Side-chain swaps in a minibinder against Helicobacter pylori ATP synthase subunit delta

A histidine marked the site on the target, the delta subunit of Helicobacter pylori F0F1 ATP synthase. Both contacting helices of the 76-residue starting binder reached it, and hydrophobic and charged side chains lay nearby. All structures and effects came from computation, and none was measured by experiment.

Target sequence: MQDLKVIANHYTKALKNHTKGDLALLEEIIMGLKNVAEAIKLHKLNRVLAYVSLKVKKEIVFEILEKITSTKACSVLKPVMEVVLKNNRLEMLELIIQDLSFDSKKTLEAT

Starting binder: MPSRPLSAEDMSRLVAPVLLSLLRRLARRLRRRRRHGTLDEEDVRDFMVVRSYLYYYGDPETLEEVVEIFQELLRQ

Predicted starting complex, target first:
């Protein structure tokens, strides 16, 4: 669990770095992560994602991402999602979302 | 182009089409491999898992499409 939090923090920093200066893109990334995590939970997609090949895991999740966010946000999100799917660590999504949401809150308070 | 939160209805309209499209692609792959005598157990499992999910969780319209896809796979 603690190791997963450190890994999630590294990906949070990578996501933020790829969005340098584009606050709209960062917001799209945050919302895209929230929506895909919610889709997985609400529709119990772990019941298929746990049992199919990595190739099919990617086909499912990447197509969902393509439908819910922009091409640019997708290109940033897909590498992170592949790591999550390869390692069967969907809880990493929640940690990344928490990190990004906390940073967003700090930005608003500093303004 | 900020993303908006998806409702439960939005998610259902999104997920079923994605999985149905995938199921069609998997069926085509199985049909090709059957024709060539090179069936891959992984592709069979992938098809069966996705089909079972849609069969268990799908609405009537989705189930109708799943049946059509499977029947077409069983044809030549």
């Amino acid at each position: 669990m603690q190791d997963l939090k450190v890994i999630a923090n590294h990906y949070t920093k990578a996501l933020k770095n790829h969005t340098k200066g584009d606050l709209a893109l960062l917001e799209e990334i945050i919302m895209g992560l929230k929506n895909v995590a919610e889709a997985i939970k609400l529709h119990k997609l772990n019941r298929v994602l746990a049992y199919v090949s990595l190739k099919v895991k990617k086909e499912i999740v990447f197509e969902i991402l393509e439908k819910i966010t922009s091409t640019k946000a997708c290109s940033v999100l897909k590498p992170v999602m592949e790591v999550v799917l390869k390692n069967n660590r969907l809880e990493m999504l929640e940690l990344i979302i928490q990190d990004l949401s906390f940073d967003s809150k700090k930005t608003l308070e500093a303004t | 182009m900020p993303s908006r939160p998806l409702s439960a209805e939005d998610m259902s309209r999104l997920v079923a089409p994605v999985l149905l499209s995938l199921l069609r692609r998997l069926a085509r792959r199985l049909r090709r491999r059957r024709r060539h005598g090179t069936l891959d157990e992984e592709d069979v499992r992938d098809f069966m898992v996705v089909r079972s999910y849609l069969y268990y969780y799908g609405d009537p319209e989705t189930l109708e499409e799943v049946v059509e896809i499977f029947q077409e796979l069983l044809r030549q």

Each candidate was compared with the parent, the best design up to that point. All swaps were in the binder.

1. Ala8 to Gln replaced a first-helix residue that grazed target Leu42 and His43. With this swap, predicted affinity stayed about where it was. Gln8 lay against Leu42, but a polar amide probably gained little from leucine.

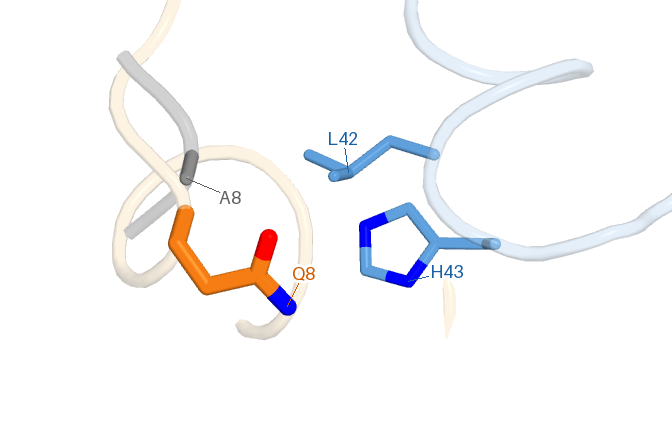
Ala8 to Gln beside target Leu42 and His43, with the old side chain gray, the new one orange and target residues blue. Throughout, dashed lines are the polar contacts of just the one model drawn; only those that persist from model to model count as bonds in the text.

2. Glu42 to Met removed a second-helix charge resting on target Ser53. Predicted binding was essentially unchanged. Methionine made the same contact, suggesting that the carboxylate was dispensable.

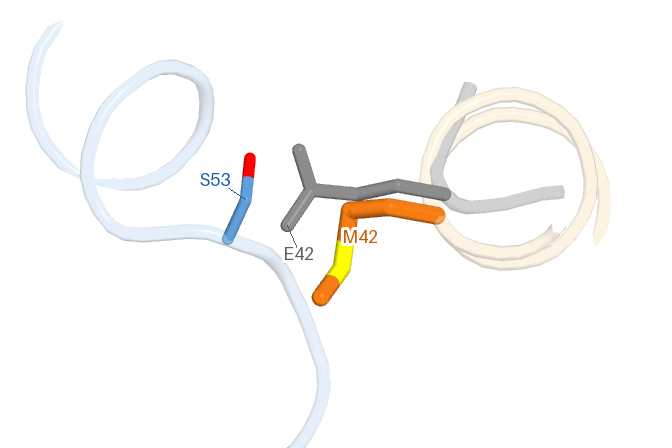
Glu42 to Met beside target Ser53.

3. Ala8 to His put a ring at the position skirting target Leu42 and His43. This candidate was predicted to bind about as strongly as the parent. Like glutamine, histidine reached Leu42 to no evident benefit.

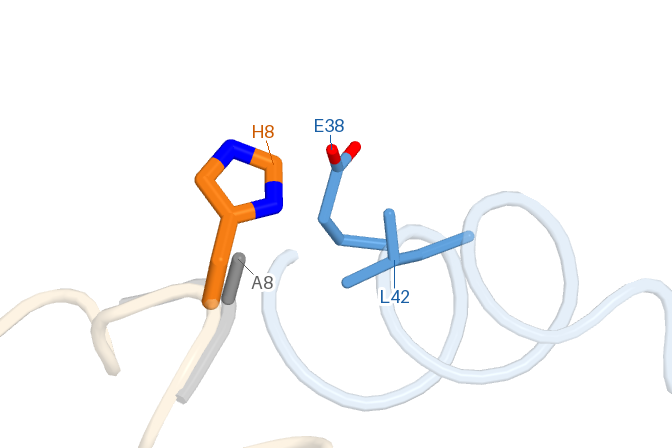
Ala8 to His beside target Glu38 and Leu42.

4. Val18 to His altered a first-helix residue nestled against target Glu63, Ile64 and Lys67. The predicted effect on binding was negative. His18 retained only Glu63. The larger, polar ring probably fitted poorly where valine had met isoleucine and the hydrocarbon stem of lysine.

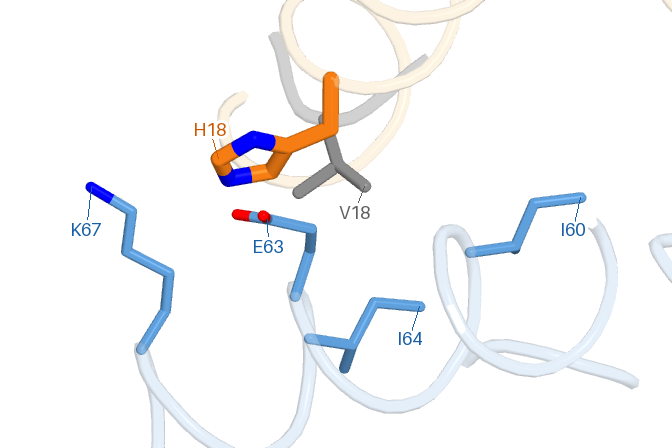
Val18 to His among target Ile60, Glu63, Ile64 and Lys67.

5. Val49 to Tyr enlarged a second-helix residue touching target Val48, Tyr51 and Val52. Computed affinity held roughly level. Tyr49 touched only Tyr51, so aromatic contact may have compensated for losing the valines.

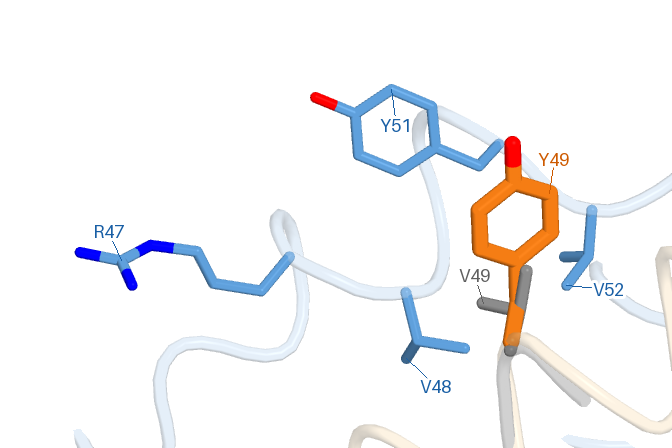
Val49 to Tyr near target Arg47, Val48, Tyr51 and Val52.

6. Val50 to Phe extended a second-helix residue just within reach of target Val48, Val52 and Val56. Modelled binding was much the same. Phe50 met Val48 and Ile60, but the first helix shed contacts with target His43 and Lys67 while gaining others, possibly an even trade.

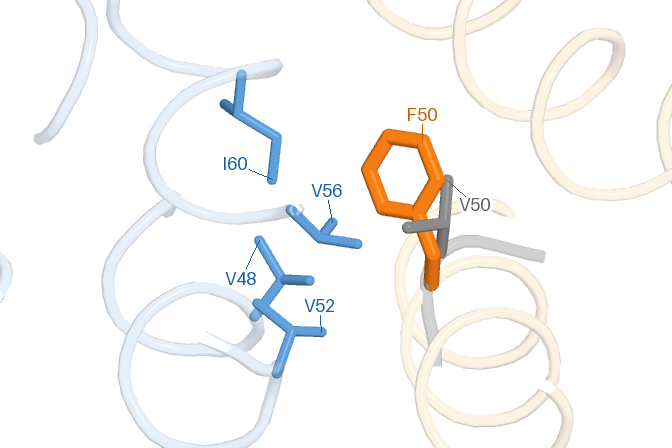
Val50 to Phe near target Val48, Val52, Val56 and Ile60.

7. Pro17 to Asp changed a first-helix residue with no persistent target contact. This candidate was predicted to bind more strongly and became the parent. Asp17 also stayed clear of the target. Binder Leu19 gained target Leu45, while some contacts with target Asn35 and His43 lapsed. Proline interrupts helical hydrogen bonding, so its removal may have let the helix sit better.

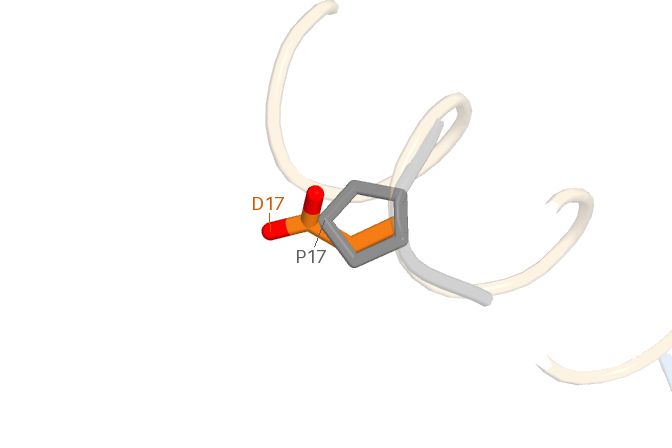
Pro17 to Asp, with no target residue close enough to draw.

8. Pro5 to Arg, Val15 to Ile and Asp46 to Asn were combined. Loop residue Pro5 had brushed target Met31 and Asn35, and Val15 had brushed Ala39 and Leu45. Asp46, in the second helix, had hydrogen-bonded to target Ser53 and touched Val52 and Val56. The predicted effect was positive, and all three swaps were carried forward. Arg5 lay on Met31 and formed a salt bridge with target Glu38, Ile15 settled against Ala39 and His43, and Asn46 kept the Ser53 bonds. Charge pairing and fuller packing were plausible causes, but no swap was isolated.

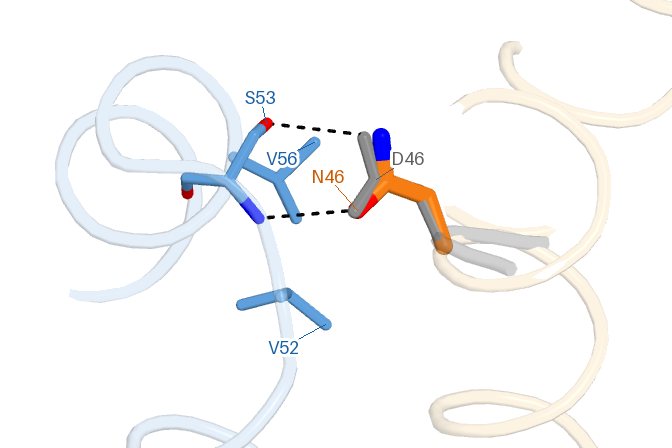
Asp46 to Asn beside target Val52, Ser53 and Val56.

9. Arg29 to Ser, Asn46 to Asp and Gln76 to Gly came next. Only Asn46 had consistently engaged the target, at Ser53 and Val56. Predicted affinity barely moved. Asp46 preserved those contacts and regained Val52, while Ser29 and Gly76 made none. Either acid or amide apparently suited Ser53.

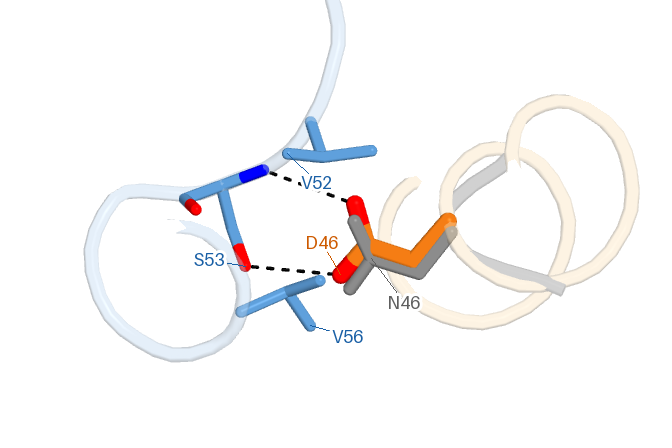
Asn46 to Asp beside target Val52, Ser53 and Val56.

10. Leu6 to Phe, Ile15 to Val and Asn46 to Gln were made together. Loop residue Leu6 had formed a backbone hydrogen bond to target Asn35, Ile15 had touched Ala39 and His43, and Asn46 had bonded to Ser53. Predicted binding was impaired. Phe6 moved to target Ile68, Val15 made only glancing contacts, and binder Arg5 lost its salt bridge, although Gln46 still held Ser53. Looser packing at position 15 or a shifted loop may have been responsible.

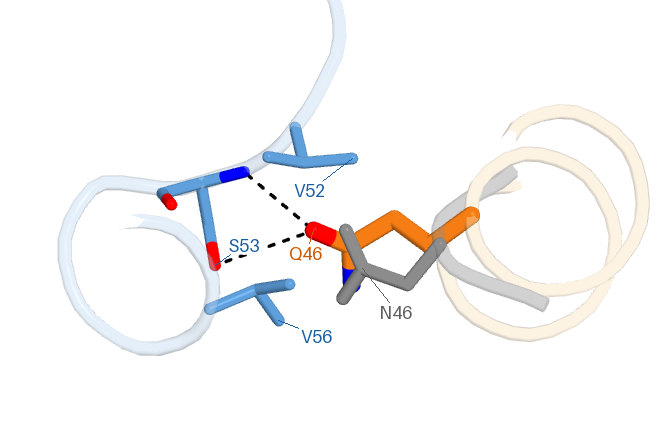
Asn46 to Gln beside target Val52, Ser53 and Val56.

11. Arg4 to Gln, Arg29 to Ile and Glu42 to Trp were combined. Loop residue Arg4 had skimmed target Met31 and Asn35, Arg29 had no lasting contact, and Glu42 had touched Ser53. Computed binding matched the parent's closely. Gln4 made a backbone hydrogen bond to Asn35, Trp42 covered target Val52 and Ser53, and Ile29 remained free. The additions were perhaps too peripheral to matter.

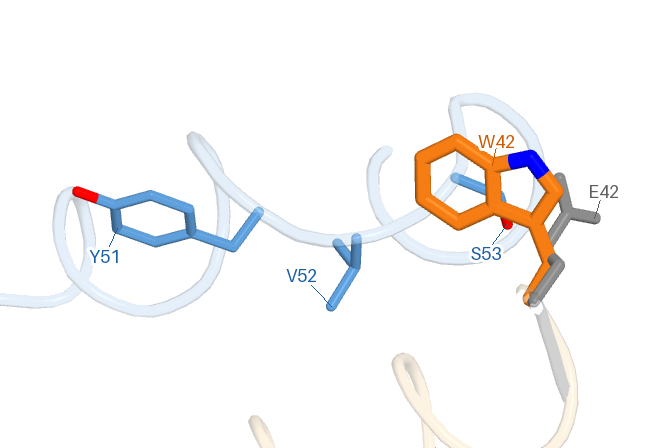
Glu42 to Trp beside target Tyr51, Val52 and Ser53.

12. Arg25 to Ala truncated a first-helix residue that formed salt bridges with target Glu59 and Glu63. The predicted effect was neutral. Ala25 reached neither, suggesting that those charge pairs offered little advantage over contact with water.

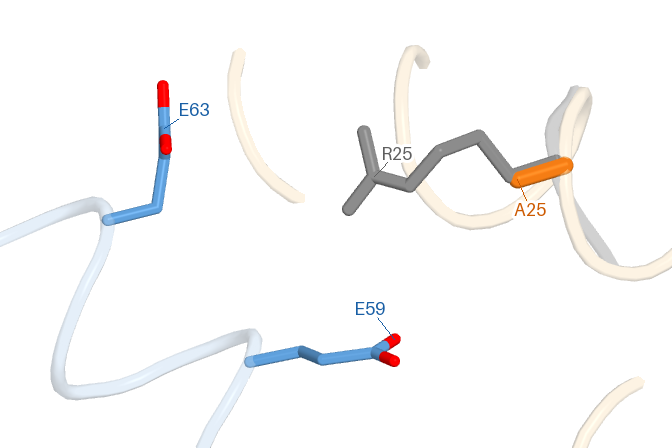
Arg25 to Ala near target Glu59 and Glu63.

13. Leu14 to Met altered a first-helix residue lying on target Lys67. Expected affinity remained about the same. The flexible methionine also reached target Ile64 and Ile68, and the contacts did not explain why this brought no gain.

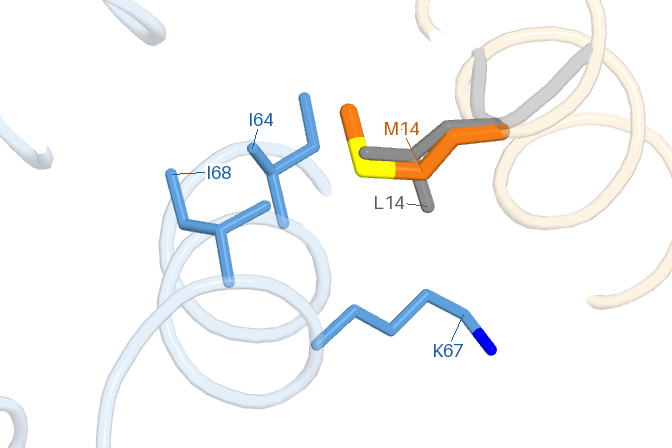
Leu14 to Met beside target Ile64, Lys67 and Ile68.

14. Arg45 to Met replaced a second-helix hydrogen-bond donor to the backbone of target Tyr51. Modelled binding was effectively unchanged. Met45 merely grazed Tyr51, so the bond probably contributed little.

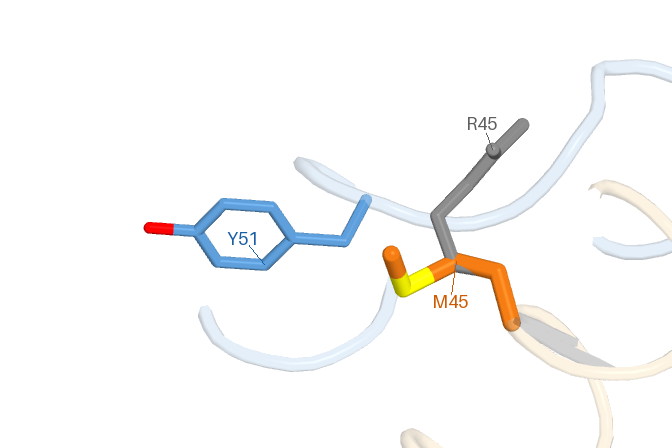
Arg45 to Met beside target Tyr51.

15. Ser3 to His, Leu14 to Ile and Leu22 to Phe were combined. Loop residue Ser3 had hydrogen-bonded to the backbone of target Ile68, Leu14 had touched Lys67, and first-helix Leu22 had touched Glu59 and Ile60. The candidate was predicted to bind on a par with the parent. His3 disengaged, Ile14 added Ile68, and Phe22 exchanged Ile60 for Val56. Binder Arg5 lost its salt bridge, which was therefore either dispensable or offset by new packing.

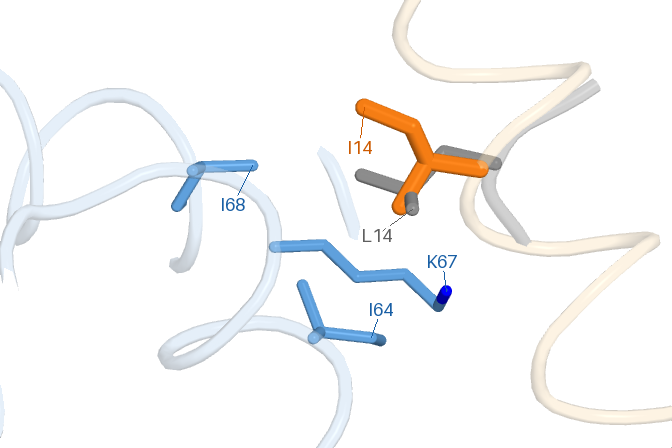
Leu14 to Ile beside target Ile64, Lys67 and Ile68.

16. Arg4 to Tyr, Met11 to Leu and Glu42 to Val were made together. Arg4 had skimmed target Met31 and Asn35, first-helix Met11 had rested on Asn35, Ala39 and His43, and Glu42 on Ser53. The predicted effect was negligible. Tyr4 reached target Glu28 and bonded to Asn35 through its backbone, while Val42 hardly met Ser53. Leu11 touched Glu38, Ala39 and His43, apparently standing in for methionine.

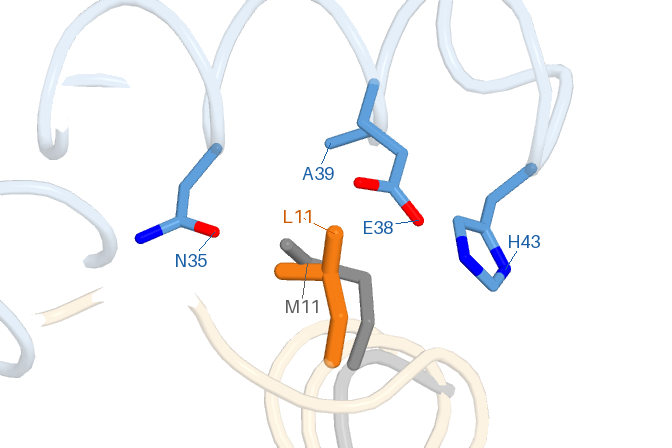
Met11 to Leu near target Asn35, Glu38, Ala39 and His43.

17. Asp17 to Ala, Leu22 to Val and Val49 to Thr were combined. Asp17 had no regular contact, Leu22 had touched target Glu59 and Ile60, and Val49 had touched Val48, Tyr51 and Val52. Predicted affinity stayed near the parent's. Ala17 remained free, Val22 kept Ile60, and Thr49 kept both valines. This supported the inference that losing proline mattered more than gaining aspartate.

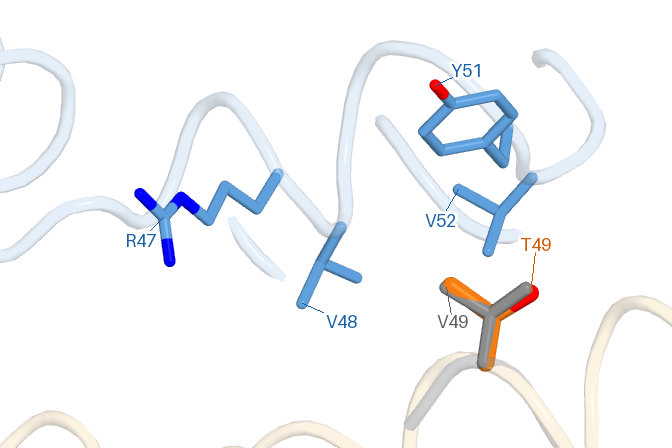
Val49 to Thr near target Arg47, Val48, Tyr51 and Val52.

18. Ser21 to Thr added a methyl group to a first-helix residue bordering target Glu63. Computed binding was about unchanged. Thr21 made no lasting contact. Binder Val18 lost target Ile64 and binder Arg25 lost Glu63, suggesting that neither contact alone was essential.

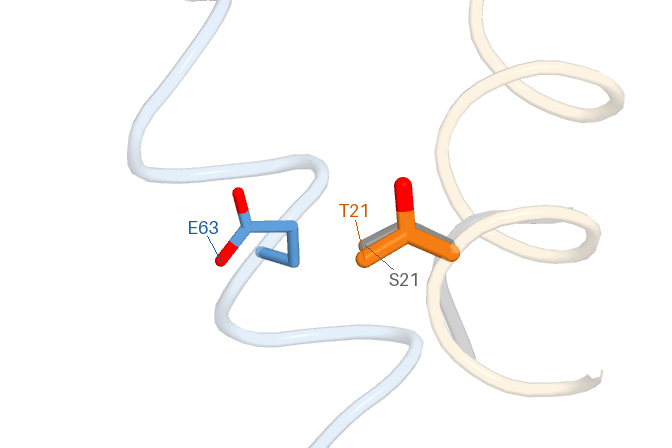
Ser21 to Thr near target Glu63.

19. Ser12 to Ala removed a first-helix hydroxyl from a residue hydrogen-bonded to target His43. Predicted binding was about as strong as the parent's. Ala12 only brushed the histidine, implying that this bond added little.

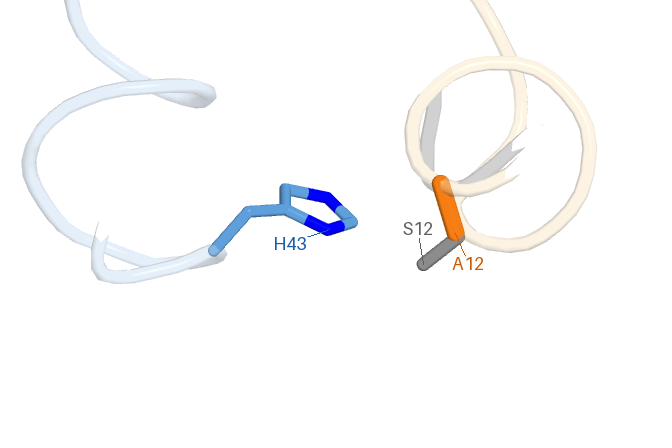
Ser12 to Ala beside target His43.

The best design was candidate 8, carrying Pro5 to Arg, Val15 to Ile, Pro17 to Asp and Asp46 to Asn. Its predicted binding was far better than that of the starting binder, and its interface was modelled with confidence.

Final binder: MPSRRLSAEDMSRLIADVLLSLLRRLARRLRRRRRHGTLDEEDVRNFMVVRSYLYYYGDPETLEEVVEIFQELLRQ

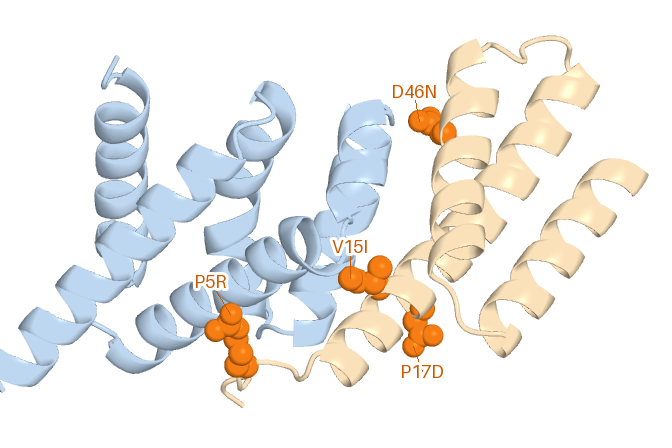
The final complex, with the target pale blue, the binder pale orange and side chains differing from the start shown as orange spheres.

The predictions favored a first helix without proline at position 17, presenting aliphatic side chains to the target. Binder Met11 and Ile15 covered target Ala39 and His43, while Leu14, Val18, Leu19 and Leu22 lined the stretch from target Glu59 to Lys67. Positions 11, 14 and 22 accepted other hydrophobic residues in the combinations tried, whereas position 18 favored compact valine over histidine. Arg5, opposite target Glu38, and Ile15 were favored only as part of a group.

On the second helix, the preferred models placed Asn or Asp at position 46 to hydrogen-bond with target Ser53, and a tolerant position 49 against the patch around target Tyr51. Binder Tyr53 and Tyr57 bonded to the target's His43 backbone and Arg47, respectively, but were never varied. Swaps at binder positions 8, 12, 21, 25, 42 and 45 made little predicted difference. The features to avoid were proline at 17, histidine at 18, and the combination of Phe6, Val15 and Gln46.